Q: Which surface of the target does this nanobody cover? The target is a DUF3630 family protein from Hymenobacter, or possibly one domain of it.

Target sequence: MVQFFPSRWVGNQWPSIEMEPVETILFQLVLCYLADSYQFQLPPLVHTLDGCFADFELLGVEASLDLDNWSLSFACPDEAVRDQVLLTLQELPPDFFELIK

Starting nanobody: ELQLVESGGGLVQAGGSLTVSCAASGRTLIAYVTGWSRQAPGKERELVAGIFLGGSTYYADSVKGRFTISRDNAKNTLYLQMNSLKPEDTAMYYCAAIPGPLFNNIGDSDFDYWGQGTQVTVSG

A model of the two together, with the target as the first chain:
């Protein structure tokens, strides 16, 4: 079951959206959905030993989507923007995520 | 597996209107980038309209302002409303889809799933 919930990154204190399941296909789906919905260019993926991340601008603020072995999360410095994005993701119908199951 | 079936093609006079439909089964279109391509005799197939994951639309310059793509998620059906039809719009029209995680920029060659097509013929 796909879930989105609010949190905060420890290192930089950015408001975040934590996501489950922690899987590459959910990372890709969320990134592509956000890029279309908020009309930003699909950023290059930065591959790391344990995952990948993408940095972009959304609603006028910098943002990141990060995947590693333990977590998949979106973060940005603006709590109101994080809350808007969270609501949008939580309102997506279950069928939107059918390819993840 | 996703299956796509087009319908609604036919013969129409220049200046007229026609809507073609694409019924999907096996999977839900909301998880796919979807579109309409067309192929006229002796020409390459070209993407004329598309809908991306967030709902934004694409139109080729040749149809912009005359064609409208839409999707009804409850009916799992993709539509192309064609207005102000011209003889050069005569073609076989194909419904197409690709899983959503792959692209924000698409062309005809990116789609994995295709219907059999429906013929649109514009006379006069």
């Amino acid at each position: 079951m796909v879930q989105f919930f609010p949190s905060r990154w420890v290192g930089n204190q950015w408001p975040s959206i934590e996501m489950e399941p922690v899987e590459t296909i959910l990372f890709q789906l969320v990134l592509c959905y956000l890029a279309d919905s908020y009309q930003f260019q699909l950023p290059p993926l930065v591959h790391t030993l344990d995952g990948c991340f993408a940095d972009f601008e959304l609603l006028g603020v910098e943002a990141s989507l990060d995947l590693d072995n333990w977590s998949l999360s979106f973060a940005c410095p603006d709590e109101a923007v994080r809350d808007q994005v969270l609501l949008t993701l939580q309102e997506l119908p279950p069928d939107f995520f059918e390819l993840i199951k | 597996e996703l299956q796509l079936v087009e319908s609604g093609g036919g013969l129409v006079q220049a200046g007229g209107s026609l809507t073609v439909s694409c019924a999907a089964s096996g999977r839900t279109l909301i998880a796919y980038v979807t579109g309409w391509s067309r192929q006229a005799p002796g020409k390459e197939r070209e993407l004329v309209a598309g809908i991306f994951l967030g709902g934004s639309t694409y139109y080729a310059d040749s149809v912009k302002g005359r064609f409208t793509i839409s999707r009804d998620n409850a009916k799992n059906t993709l539509y192309l409303q064609m207005n102000s039809l011209k003889p050069e719009d005569t073609a076989m029209y194909y419904c197409a889809a690709i899983p959503g995680p792959l692209f924000n920029n698409i062309g005809d060659s990116d789609f994995d799933y295709w219907g059999q097509g429906t013929q649109v013929t514009v006379s006069g």

A: It covers a largely helical patch, where the target's Leu29, Cys32, Tyr33, Phe96 and Leu99 offer hydrophobic surface alongside the polar Gln28, Asp36, Asp95 and Glu98. The binder's CDR1 loop lies against the target's Pro93 to Leu99 stretch, CDR2 meets target Asp36, and CDR3 reaches target Gln28 and Leu29. Every structure and outcome here is computed, not measured. Numbering runs sequentially along each chain, without an antibody scheme, and each round alters the incumbent, the best design so far.

Q: Could glycine 100 to alanine, in CDR3, cost the binder some of its grip?

A: Yes, the predicted grip loosens sharply. The glycine only grazes target Cys32, and the alanine variant cannot be placed reliably, so no contacts explain the loss. The starting design remains the incumbent.

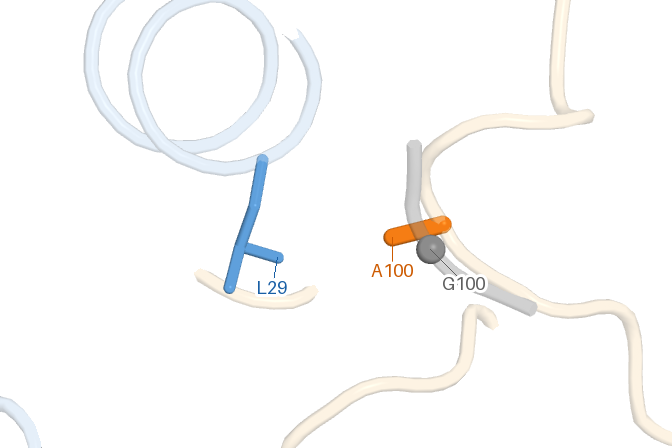
Glycine 100 to alanine near target Leu29, with the old side chain gray, the new one orange and target residues blue. Only one of the repeated predictions is pictured each time, with dashes for its possible hydrogen bonds; only those that persist from model to model count as bonds in the text.

Q: Does threonine 28 to aspartate, in CDR1, gain or lose affinity?

A: It loses much of its predicted affinity. The threonine rests against target Asp95 and hydrogen-bonds to target Glu98 through backbone and side chain. The variant has no dependable placement, plausibly because its added negative charge is unwelcome beside these acidic residues.

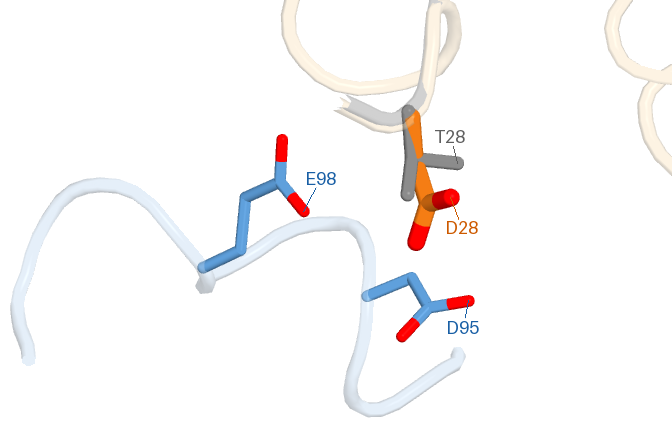
Threonine 28 to aspartate, overlaid on the earlier design's pose, with target Asp95 and Glu98.

Q: Is phenylalanine 52 to lysine, in CDR2, positive, negative or null for affinity?

A: Positive, by prediction, and it becomes the incumbent. Both side chains lie against target Asp36, but a positive charge probably suits that carboxylate better than an aromatic ring does. Elsewhere, binder Pro99 gains contact with target Leu99 and binder Pro101 with target Cys32, while binder Leu53 loses target Cys32 and Tyr33.

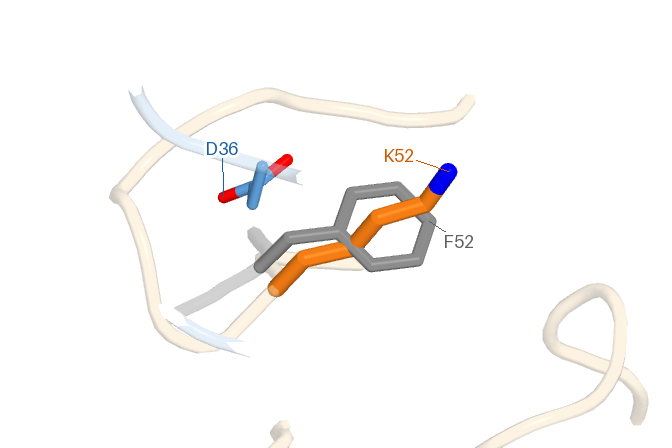
Phenylalanine 52 to lysine, with target Asp36.

Q: How does alanine 31 to arginine, in CDR1, compare with the incumbent?

A: It probably underperforms by a wide margin. The alanine nestles against target Phe96 and Leu99, a hydrophobic spot that may lack room for a long, charged side chain. With arginine, the binder's position becomes uncertain.

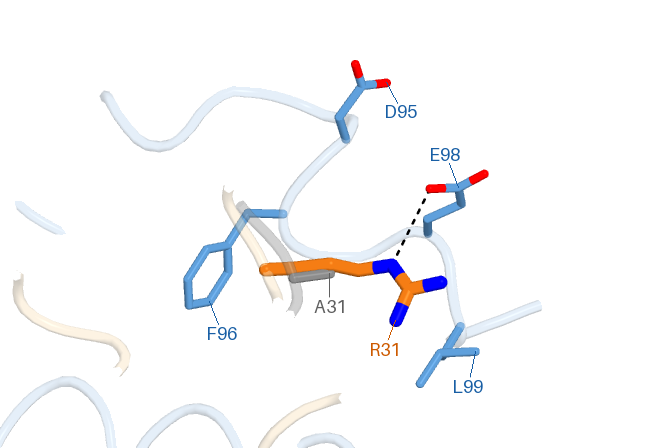
Alanine 31 to arginine, with target Asp95, Phe96, Glu98 and Leu99.

Q: Could glycine 55 to isoleucine, in CDR2, weaken the binder's hold?

A: Yes, the modelled hold weakens greatly, and no reliable arrangement emerges. The glycine's backbone hydrogen-bonds to target Asp36. A branched side chain may distort the turn that presents this bond, since glycine allows backbone angles that isoleucine resists.

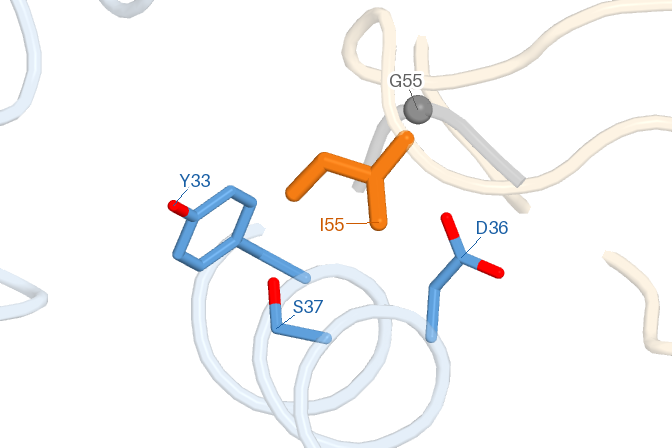
Glycine 55 to isoleucine, overlaid on the earlier design's pose, with target Tyr33, Asp36 and Ser37.

Q: Does serine 56 to histidine, next door, gain or lose affinity?

A: It loses predicted affinity. The serine hydrogen-bonds to target Asp36 through both backbone and hydroxyl. Histidine keeps the backbone bond, but its ring bonds instead to that aspartate's backbone and to target Gln39, while binder Pro101 loses target Cys32. The small hydroxyl's bond appears to be worth more than its replacements.

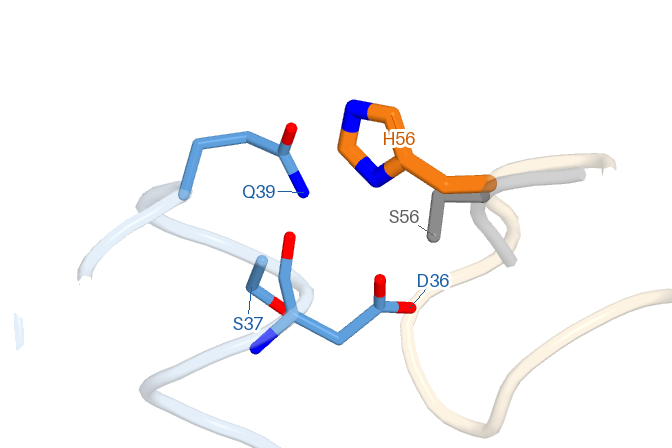
Serine 56 to histidine, with target Asp36, Ser37 and Gln39.

Q: How does glycine 100 to alanine rate now that the binder carries Lys52?

A: Strongly positive for predicted affinity, making it the incumbent. The glycine only brushes target Leu29 and Leu99, whereas alanine fits against target Gln28, Leu29 and Cys32, and its backbone hydrogen-bonds to that glutamine. Binder Leu53 regains target Cys32 and Tyr33, and binder Thr28 settles against target Glu98, although some contacts with target Ile25 and Leu99 disappear. Only Lys52 distinguishes this from the first round, so the methyl group's value evidently depends on another loop.

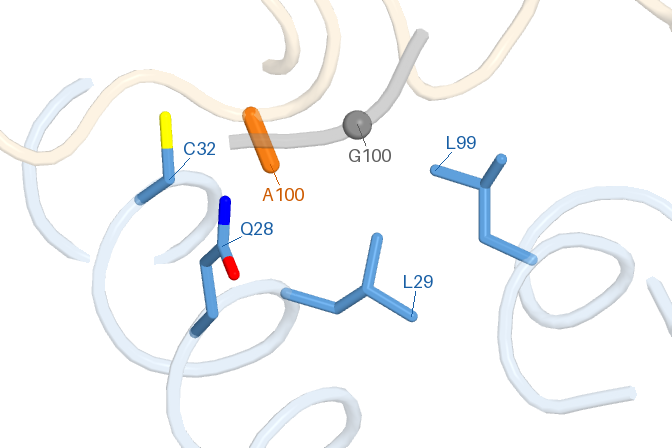
Glycine 100 to alanine, with target Gln28, Leu29, Cys32 and Leu99.

Q: How does alanine 31 to glycine affect this binder?

A: It probably falls far below the incumbent. The alanine presses against target Phe96, while glycine hardly reaches that residue or target Leu29. Binder Leu53 also loses target Tyr33, and binder Ala100 loses its bond to target Gln28 and contact with target Cys32. This methyl group may help seat the other loops.

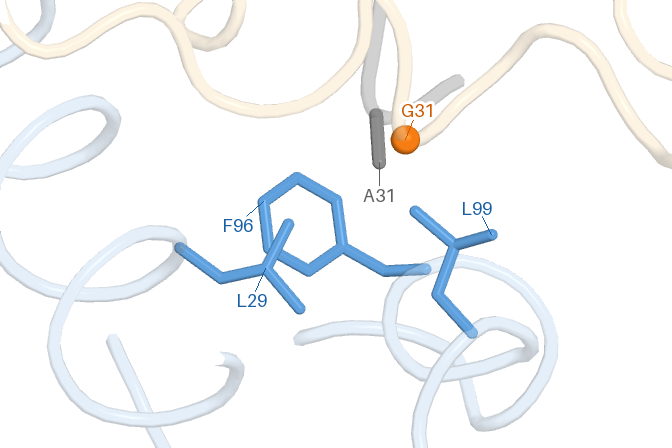
Alanine 31 to glycine, with target Leu29, Phe96 and Leu99.

Q: Could leucine 53 to isoleucine, in CDR2, cost some grip?

A: Yes, the computed grip loosens. Both isomers contact target Cys32, Tyr33 and Phe96, so their own contacts do not explain it. Binder Leu102 loses target Cys32, hinting that the altered branching disturbs nearby packing.

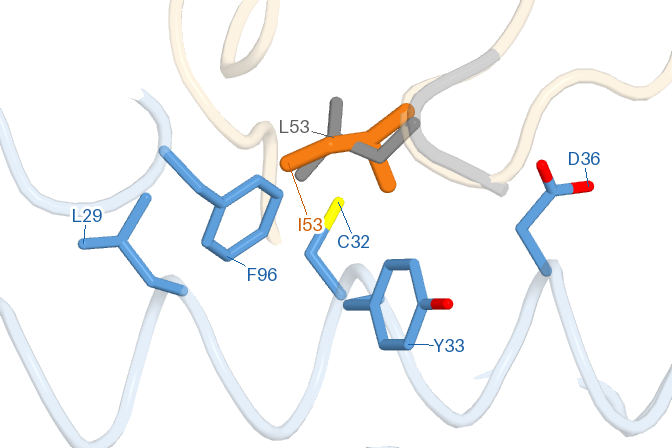
Leucine 53 to isoleucine, with target Cys32, Tyr33 and Phe96.

Q: Does affinity rise or fall with arginine 27 to tyrosine, in CDR1?

A: It is predicted to fall steeply. The arginine leans on target Leu99, and the variant has no trustworthy placement. Flexibility or positive charge near the target's acidic residues may matter, but the contacts leave the cause open.

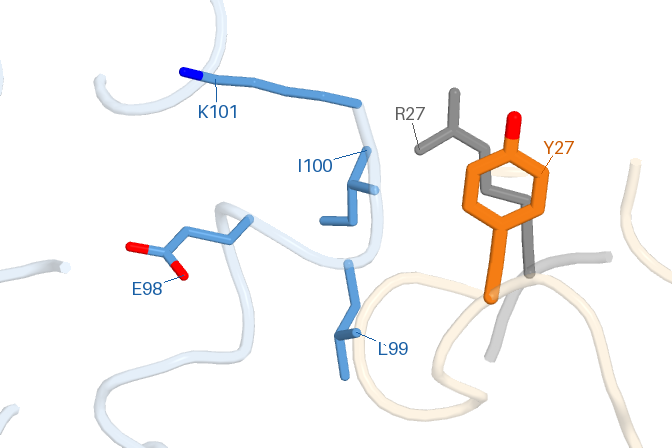
Arginine 27 to tyrosine, with target Glu98, Leu99, Ile100 and Lys101.

Q: Rate threonine 28 to tyrosine: positive, negative or null?

A: Strongly negative in the predictions, with the binder's position unresolved. In the incumbent, the threonine contacts target Asp95 and Glu98, hydrogen-bonding to the former's backbone as well as to the latter. Since neutral tyrosine fares badly like aspartate, the position probably needs threonine's compact shape and closely held hydroxyl.

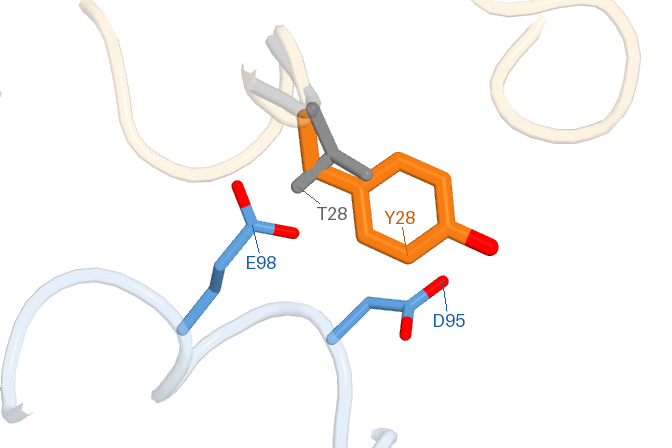
Threonine 28 to tyrosine, overlaid on the earlier design's pose, with target Asp95 and Glu98.

Q: How does proline 101 to valine, in CDR3, measure up?

A: It probably underperforms badly. The proline sits against target Cys32, while valine only skims target Cys32 and Leu42. Binder Leu102 picks up target Leu45, but binder Ala31 loses target Phe96 and binder Leu53 loses target Cys32 and Tyr33. Proline's rigidity may hold CDR3 in a shape that lets the other loops settle.

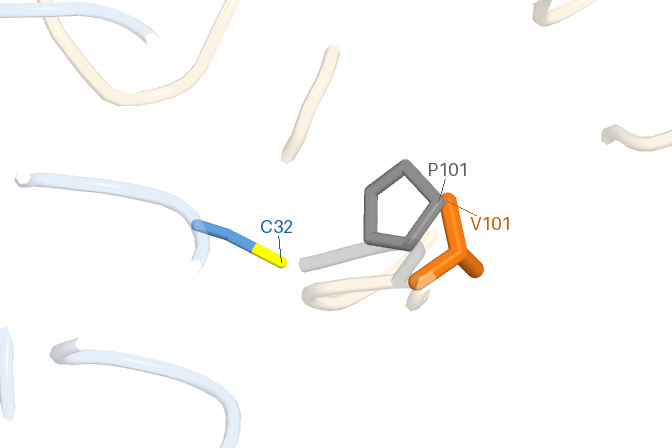
Proline 101 to valine, with target Cys32.

Q: Could proline 99 to phenylalanine, also in CDR3, loosen the grip?

A: No, the predicted grip tightens, and this variant becomes the incumbent. The proline scarcely reaches target Gln28 and Leu99, whereas phenylalanine lies against target Ile25, Gln28, Leu29 and Leu99. Its larger ring seems to cover a mostly hydrophobic patch that proline leaves unused.

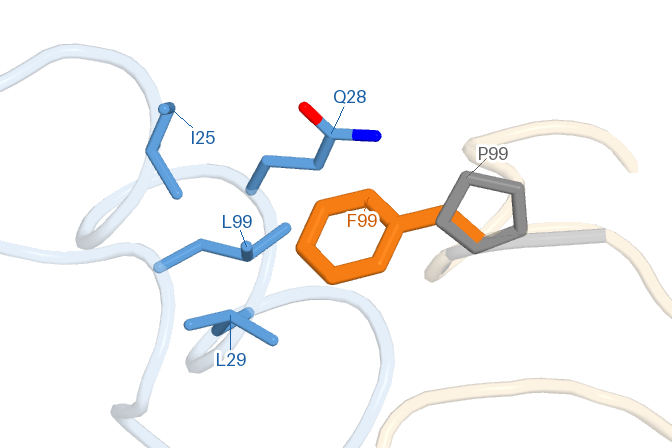
Proline 99 to phenylalanine, with target Ile25, Gln28, Leu29 and Leu99.

Q: Does tyrosine 32 to valine, in CDR1, gain or lose affinity?

A: It is expected to lose affinity. The tyrosine only grazes target Leu99, and valine makes no consistent contact. Binder Thr28 also loses its side-chain bonds to target Glu98 and the backbone of target Asp95, which suggests that the tyrosine supports CDR1's shape.

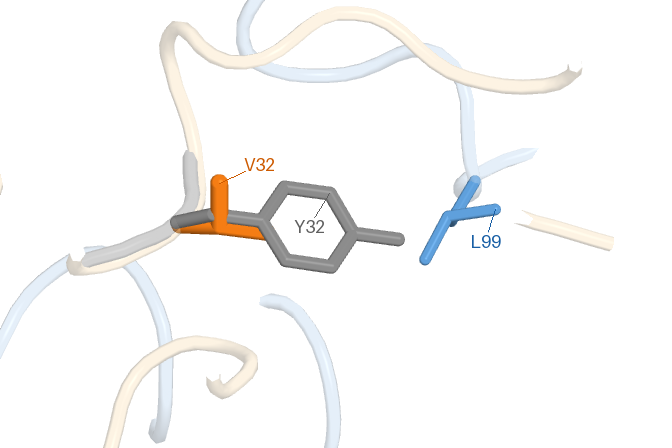
Tyrosine 32 to valine, with target Leu99.

Q: Is alanine 31 to phenylalanine positive, negative or null?

A: Heavily negative, by prediction. The alanine's contact with target Phe96 gives way to an uncertain binding arrangement. Together with the arginine and glycine results, this suggests a space that needs a methyl group and admits little more.

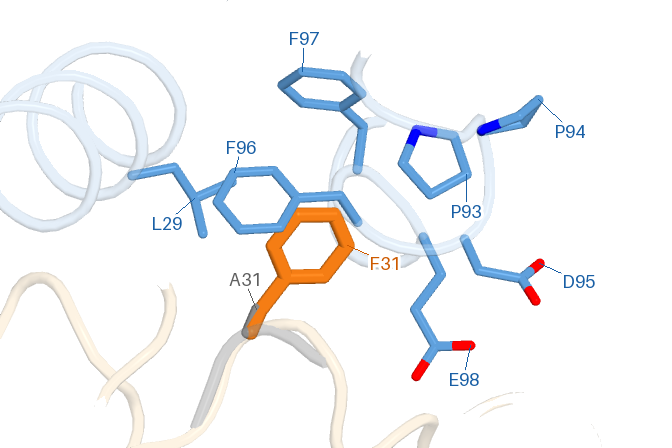
Alanine 31 to phenylalanine, overlaid on the earlier design's pose, with target Leu29 and Pro93 through Glu98.

Q: How does isoleucine 30 to serine, in CDR1, compare?

A: It probably matches the incumbent, which stays in place. The isoleucine covers target Pro93, Asp95 and Phe96, while serine just brushes the latter pair. That packing apparently contributes little, though the contacts do not show why.

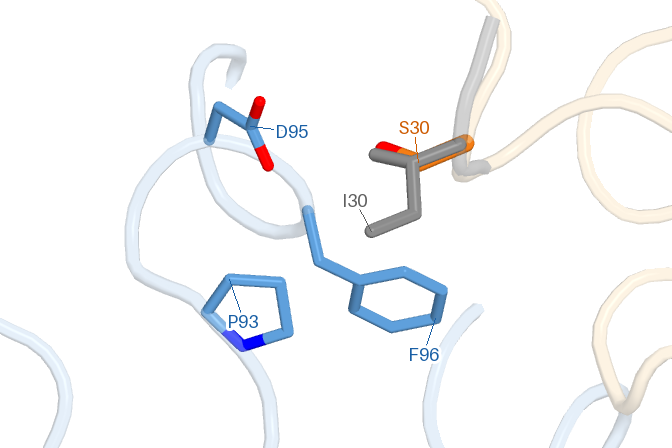
Isoleucine 30 to serine, with target Pro93, Asp95 and Phe96.

Q: Could leucine 102 to tyrosine, in CDR3, cost the binder some grip?

A: Yes, the modelled grip loosens. The leucine rests on target Gln28, Leu31 and Cys32. Tyrosine keeps target Leu31 but trades the others for target Leu42, Pro43 and Leu45, hydrogen-bonding to that proline's backbone. Reaching this target loop apparently fails to repay the contact lost on the helix.

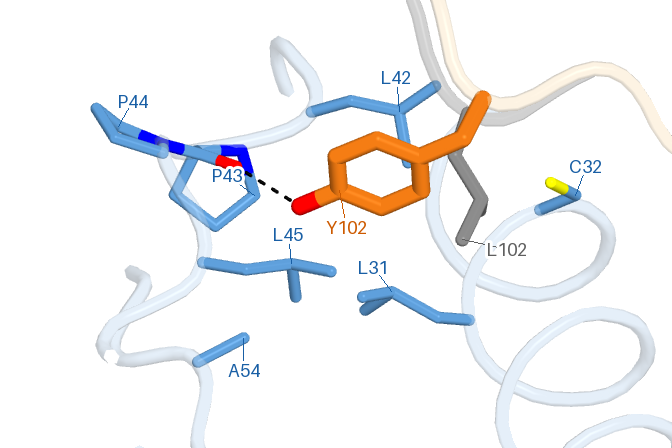
Leucine 102 to tyrosine, with target Leu31, Cys32, Leu42, Pro43 and Leu45.

Q: Does phenylalanine 99 to serine gain or lose affinity?

A: It loses a great deal of predicted affinity. Serine gives up the ring's packing on target Ile25, Gln28 and Leu29 and only skims target Leu99. Binder Ala100 loses its bond to target Gln28, and both it and binder Leu102 lose target Cys32. As with proline, the small side chain seems unable to cover this patch.

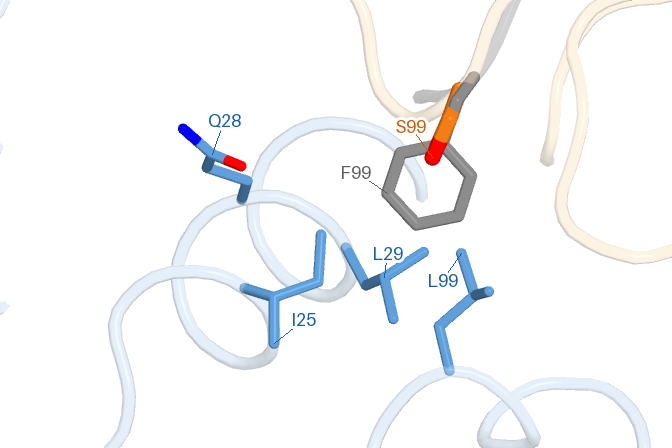
Phenylalanine 99 to serine, with target Ile25, Gln28, Leu29 and Leu99.

Q: Which design ranks best overall?

A: The one carrying phenylalanine 52 to lysine, glycine 100 to alanine and proline 99 to phenylalanine. It ranks far above the start, and its interface is predicted with confidence.

Final sequence: ELQLVESGGGLVQAGGSLTVSCAASGRTLIAYVTGWSRQAPGKERELVAGIKLGGSTYYADSVKGRFTISRDNAKNTLYLQMNSLKPEDTAMYYCAAIFAPLFNNIGDSDFDYWGQGTQVTVSG

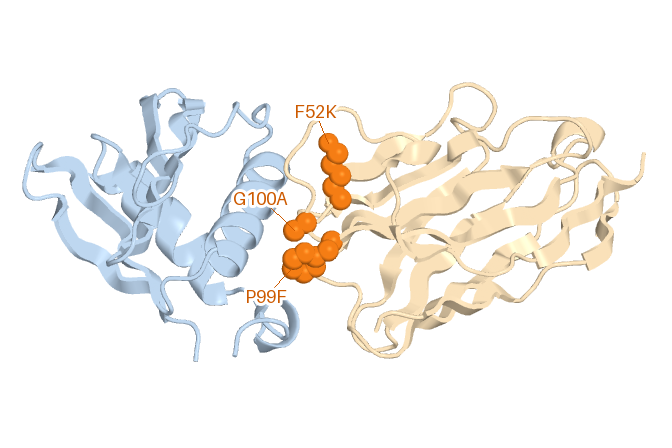
The whole final complex, with the target pale blue, the binder pale orange and side chains that differ from the start as orange spheres.

Q: What does this target want from a binder?

A: The predictions favor close hydrophobic packing along the target's Ile25 to Tyr33 helix. On the binder, that means a large ring at Phe99, leucines at 53 and 102, a rigid Pro101, and a methyl group at Ala100, which helps with Lys52 present but hurts with Phe52.

They also favor compact polar partners for the acidic residues. Target Asp36 suits the binder's positive Lys52, Gly54 and Gly55 backbones, and Ser56 hydroxyl. Target Asp95 and Glu98 suit binder Thr28. Nearby, the binder does best with a small Ala31 against target Phe96 and with its own Arg27 and Tyr32 retained, while its position 30 tolerates serine.

The predictions argue against bulk at binder positions 28, 31, 55 and 56, negative charge at 28, stripping the side chain from 31, serine at 99, and trading contact with the target's helix for a longer reach into the neighboring loop.